# Designing a minibinder against a colicin D immunity domain

The target was a colicin D immunity protein domain-containing protein from a Bacillota bacterium.

Target sequence: MSNREEILNLFRKILSSLLCISMETSDKHLKEKSLKYINEFENEYKSYYNLKKYFISNISEIVDFCNECYEDKDVFDYAEDVEYGLRELVNLSNKKGNN

Starting binder: QPPPTRREERREEREEEARRNPEAAQEKAYRRAVVDLAVEEYSERSGMGTGESSNGTTLLDLLANLEKVLGAVKSPEQISSLDHKRALVEAVLA

Co-folded model of the target and the binder:
């Protein structure tokens, strides 16, 4: 599997996890923030480069959101998957030849 | 032995709840599997990251459809069926 395909898989996992957070949380603040990130994902959806740039540019904010989610037992696992996906995106983006 | 971190405490609480109510844990895992499969199919049909124009269902439409379809799932026996998962995904993407 190429780095591009691996990164696309990370995008799918992050999206799936964000959808699950929105569906399962009873916390209005968490729901509103997950919907915000889903909408921003939608805006960049067609462009591999723009999706990558979006997540890398916003990693600190989205990880802060994940840390909020860790207090909600209903979405804890989903937030772990979001943070893992973001950190792997950075790891794969730092590998030689991965642009 | 160091005391568990807050995050480890949350994980332990979740694992205890799953042991107390395994049917609910299985239902949650099933819903996750359906969402994962739906996203995979949606990304293929809509061309995620390809630069091509996508027509049809938005991600918010996908979310609303997932909520509707998954709200109807009732039993663990349904949960194990691949054919049932595929049928749910087709309903979500319709």

All structures were modelled, and every verdict on binding is a prediction drawn from them, not a measurement.

## The binder's helices and the loop at M48

Round 1 changed the binder by R14L, R32V, M48F and L66Y, for a large predicted loss. Positions 14 (helix 1) and 32 (helix 2) gave up salt bridges to target D77 and D81. In the loop, F48 kept methionine's largely nonpolar partners, and Y66 in helix 3 still met target M23. No single change could be blamed, and the starting design remained the incumbent, the best so far.

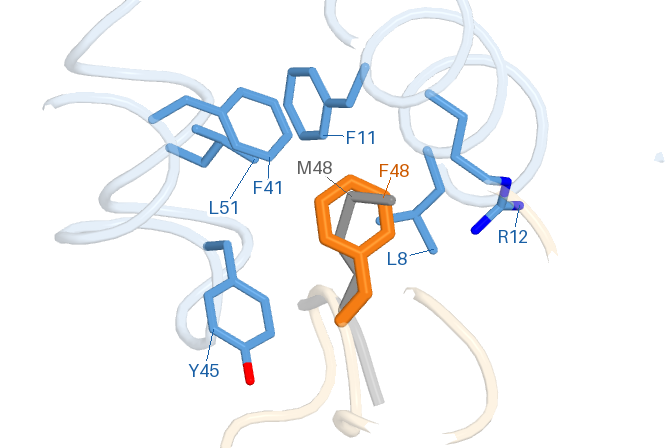
M48F beside target F11, F41 and Y45, with the old side chain gray, the new one orange and target residues blue. The close-ups each come from a single predicted structure, whose polar contacts are dashed; only those that persist from model to model count as bonds in the text.

With R14K, K28R, S43E and S54D in round 2, computed binding went down. Binder R28 and E43, both in helix 2, gained salt bridges to target D77 and R12. However, K14 lost the bridge to target D77, and binder Y42 and S46 lost contacts with target Y45. New charge pairs did not guarantee improvement.

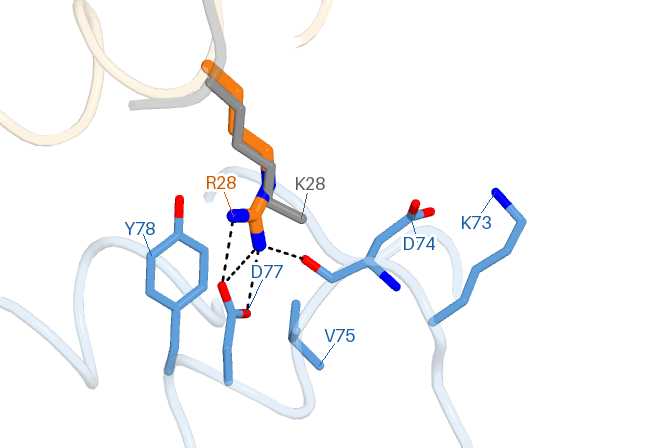
K28R near target D74, D77 and Y78.

Round 3, R10Q with L63Q, left predicted binding about level, so neither was kept. Binder Q10 gave up a salt bridge to target E71 but hydrogen-bonded to the backbone of target Y70. Q63 traded packing on target M23 for L35 and a hydrogen bond to S22, suggesting that this site tolerated polarity.

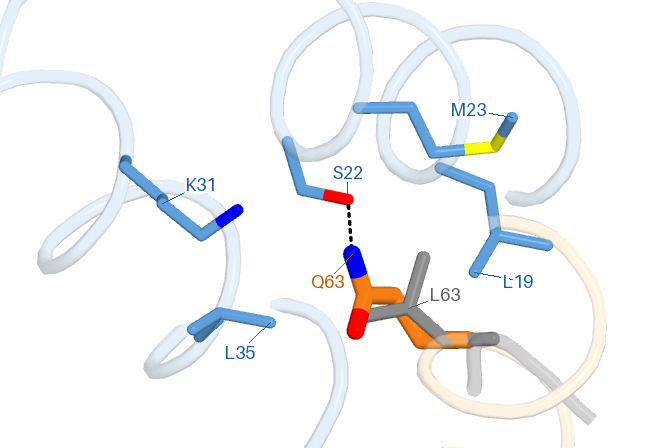
L63Q among target L19, S22, M23 and L35.

K28R and M48F, paired in round 4, made no appreciable predicted difference and were set aside. Binder R28 again reached target D77, while F48 exchanged target L51 for L15. That tolerance made M48F an unlikely cause of the first round's loss.

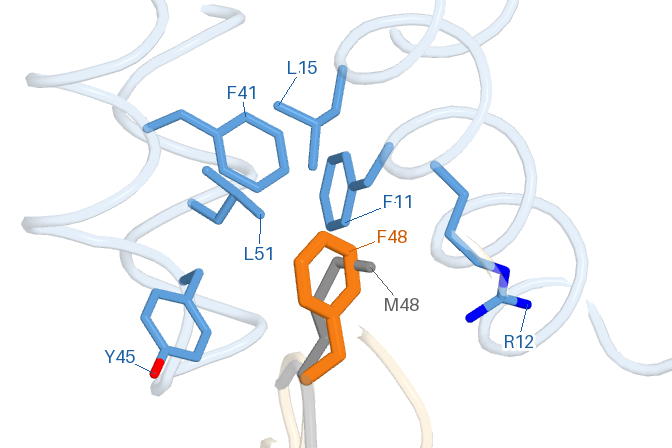
M48F with target F11, L15, F41 and L51.

## The loop and its nonpolar neighbours

In round 5, V39I and G49L produced a poorer predicted binder. I39 in helix 2 additionally touched target L19. Binder L49 packed against target L8, F11, Y45 and L51 but lost glycine's backbone hydrogen bond to target R4. The loop may have needed glycine's conformational freedom, or position 39 may have been crowded.

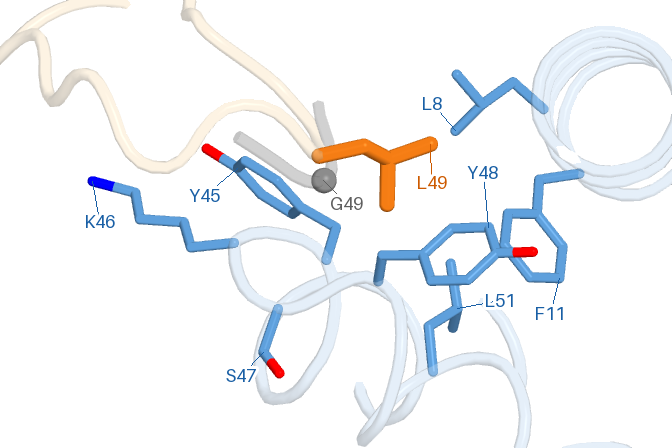
G49L near target L8, F11, Y45 and L51.

Round 6 tried R7K and L59I; the modelled interaction held steady and the incumbent stayed. Binder K7 retained a salt bridge to target E83, though not to E80. I59 kept all of leucine's partners, including target L15, I38 and F41, as suits a similarly sized nonpolar side chain.

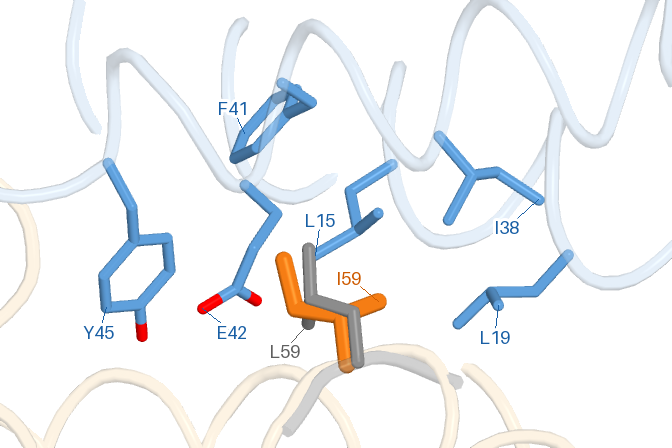
L59I against target L15, I38, F41 and Y45.

V39L and G51W made the modelled interaction weaker in round 7. Binder L39 also reached target L19, while W51 lost the loop's backbone hydrogen bond to target K46. Both enlargements of V39 had come with a glycine replacement, so their effects could not be separated.

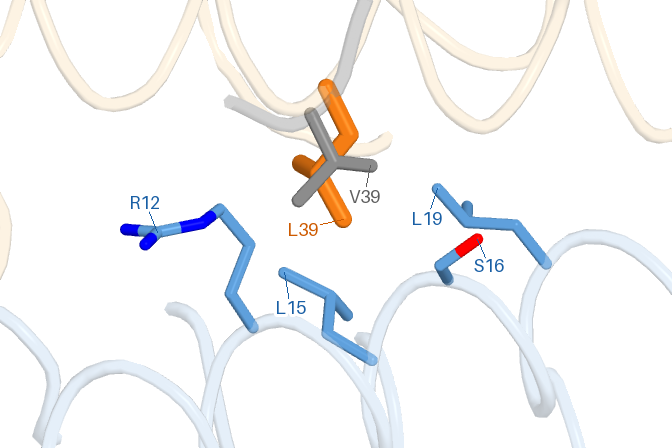
V39L beside target R12, L15, S16 and L19.

Round 8 combined P4E, K28R, M48F and A64K for a predicted draw, and none was adopted. Binder positions 4 and 64 made no lasting target contact before or after. R28 bridged to target D77 and F48 stayed against target F11, F41 and Y45, much as in round 4.

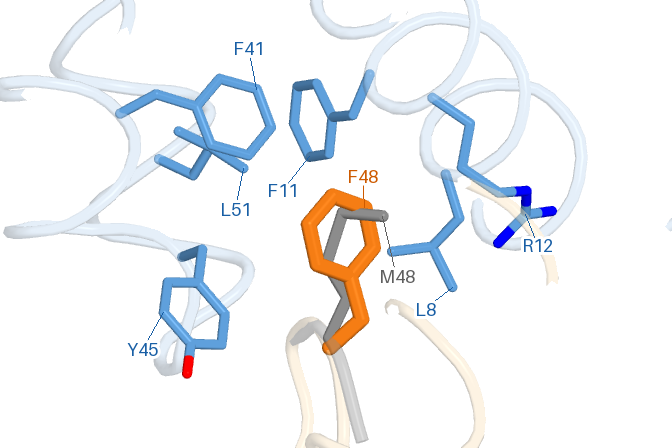
M48F among target F11, R12, F41 and Y45.

## Helix 2 and the loop beyond it

After K28R and R32Y in round 9, computed binding was essentially unchanged, as was the incumbent. Binder R32 had bridged to target D81 while sitting near the like charge of target K13. Neutral tyrosine hydrogen-bonded to both, perhaps shedding attraction and repulsion in similar measure. R28 once more paired with target D77.

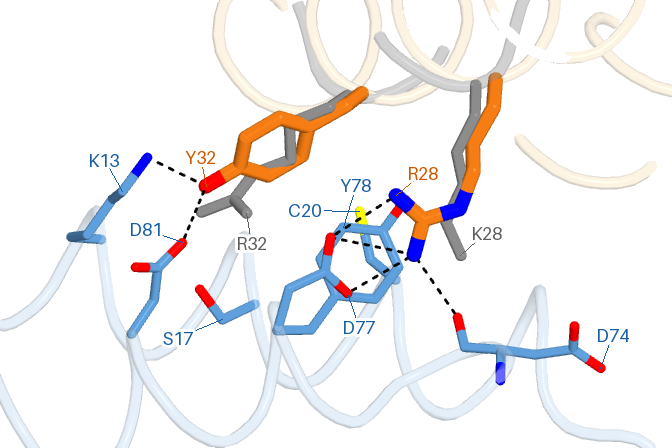
R32Y and K28R with target K13, D77, Y78 and D81.

Round 10, S43D with L62A, was a much poorer predicted binder. Binder D43 gained a salt bridge to target R12, and L62 in helix 3 had only grazed target L19. Yet binder L59 and L63 lost packing on target F41 and S22, so L62 may have helped position its helix. An acid at 43 had also accompanied the loss in round 2.

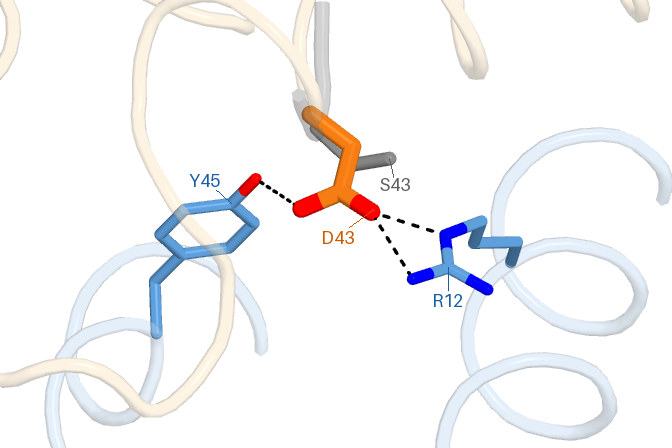
S43D beside target R12 and Y45.

M48Y and T58N gave a predicted loss in round 11. Binder Y48 kept methionine's partners and added target L8, while N58 packed on target E42. The contacts did not explain the result, although a hydroxyl might be costly in such nonpolar surroundings.

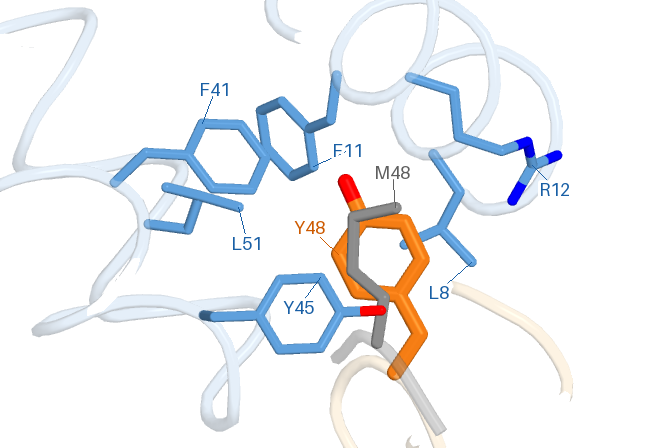
M48Y among target L8, F11, F41 and L51.

Computed binding also went down in round 12, with R7N, R11A, S46Q and M48R. Binder positions 7 and 11 lost their salt bridges to target E80, and Q46 lost serine's hydrogen bond to target Y45. R48 made no stable contact, and binder G49 lost its backbone hydrogen bonds. A charge probably suited that nonpolar patch poorly.

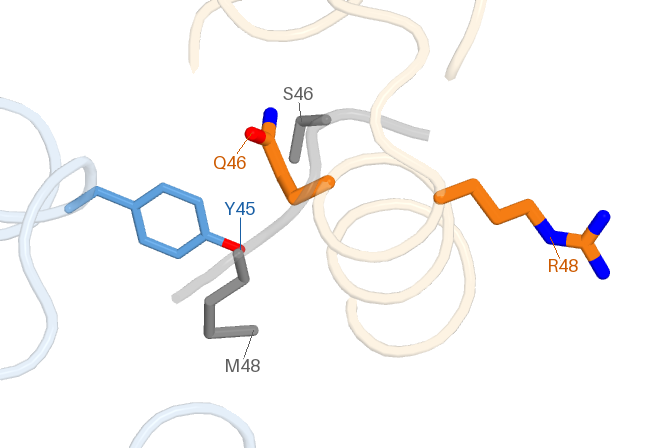
M48R and S46Q near target Y45, with the old binder superimposed on the new pose.

## The helical contacts

Round 13 introduced R10K and L66Y, and the modelled interaction became far weaker. Binder K10 preserved the salt bridge to target E71, and Y66 still touched target M23. Since R10Q had been tolerated and L66Y also featured in round 1, suspicion fell on the bulkier residue in helix 3.

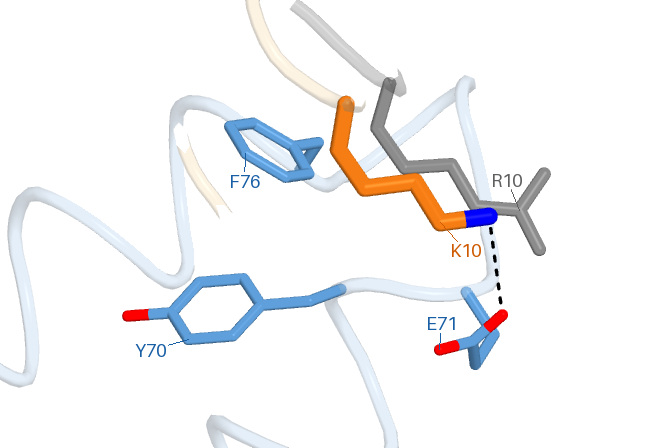
R10K with target Y70, E71 and F76.

R14F and Y42W, in round 14, made a better predicted binder, which became the incumbent. Binder F14 gave up the salt bridge to target D77 to pack on D72, K73 and F76. W42 extended tyrosine's contact with target Y45 to L15 and F41. Both rings plausibly covered more nonpolar surface, but neither was tested alone.

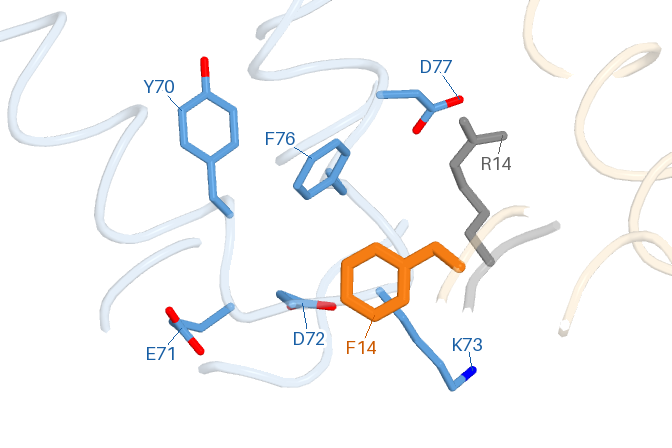
R14F near target D72, K73, F76 and D77.

Round 15 added V35F and L66D to this incumbent, at a large predicted loss. Binder F35 lost valine's contact with target S16, perhaps fitting less snugly. D66 put a charge against nonpolar target M23, and binder E67 lost its salt bridge to target K31.

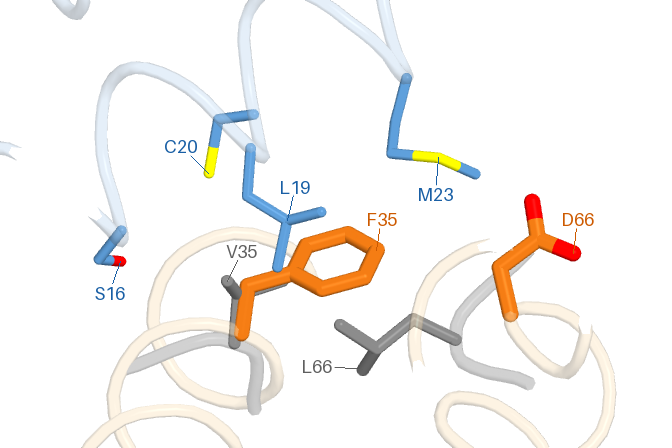
V35F and L66D with target S16, L19, C20 and M23.

With R7K, E17I, R32E and E67S in round 16, computed binding went up, and all four joined the incumbent. Binder E32 turned repulsion from target K13 into a salt bridge, though it now lay near the like charge of target D81. I17 packed on target K73, K7 bridged to target E80, and S67 gave up the bridge to target K31. R7K had looked neutral earlier, so the gain probably arose among the others.

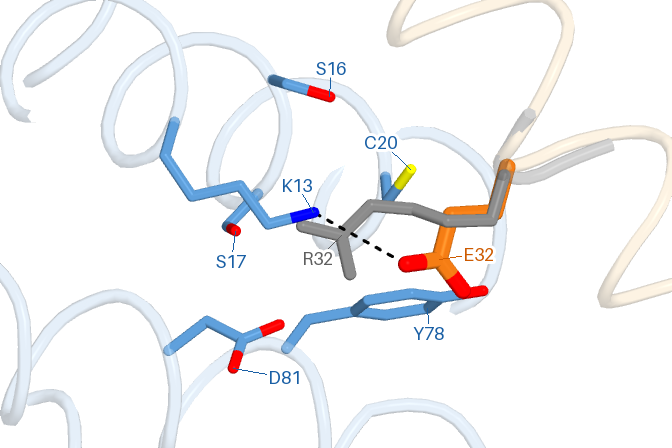
R32E with target K13, C20, Y78 and D81.

R11K and L62H sent computed binding sharply down in round 17. Binder K11 kept the salt bridge to target E80, whereas H62 made no lasting contact. As with L62A, binder L59 and L63 lost packing, again suggesting a supporting role for L62.

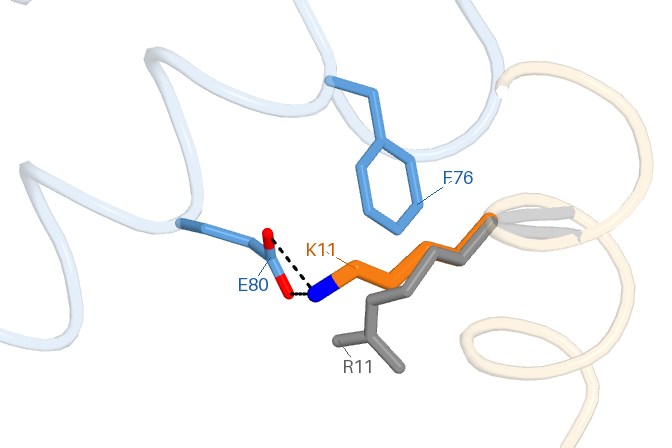
R11K beside target F76 and E80.

Round 18 tried K7F, R10K, M48Y and L66K, yielding a far poorer predicted binder. Binder F7 lost the salt bridge to target E80, while K10 formed one with target E71. Y48 lost target F11, and K66 only brushed target M23. Like tyrosine and aspartate, lysine seemed a poor substitute for L66, though other changes always accompanied them.

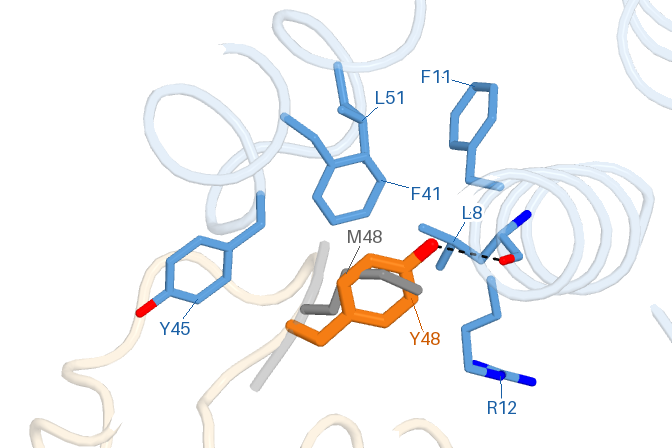
M48Y with target L8, F11, F41 and Y45.

## What the target wants

The best design came from round 16. It carried R7K, R14F, E17I, R32E, Y42W and E67S, and was a better predicted binder than the start, with a confidently modelled interface.

Final binder: QPPPTRKEERREEFEEIARRNPEAAQEKAYREAVVDLAVEEWSERSGMGTGESSNGTTLLDLLANLSKVLGAVKSPEQISSLDHKRALVEAVLA

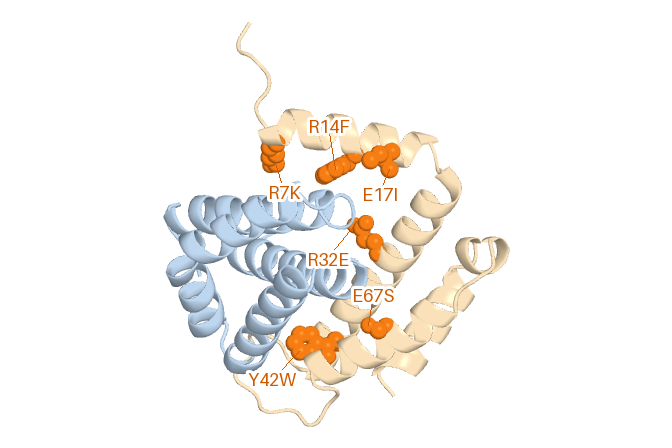
The final complex, with the target pale blue, the binder pale orange and changed side chains as orange spheres.

The predictions favored nonpolar side chains on the target surface formed by F11, L15, L19, M23, F41 and Y45: binder V35, V39, methionine or phenylalanine at 48, and leucine or isoleucine at 59. Aromatic F14 and W42 were favored as a pair. Binder positions 7 and 11 suited positive charges facing target E80, while the best design set acidic E32 and D36 against target K13.

The predictions argued against replacing binder L62 or L66, since every attempt came with a large loss despite their sparse target contacts. More tentatively, they favored keeping G49 and G51 for the loop's backbone hydrogen bonds, and avoiding larger residues at 35 and 39, acids at 43, and tyrosine or arginine at 48.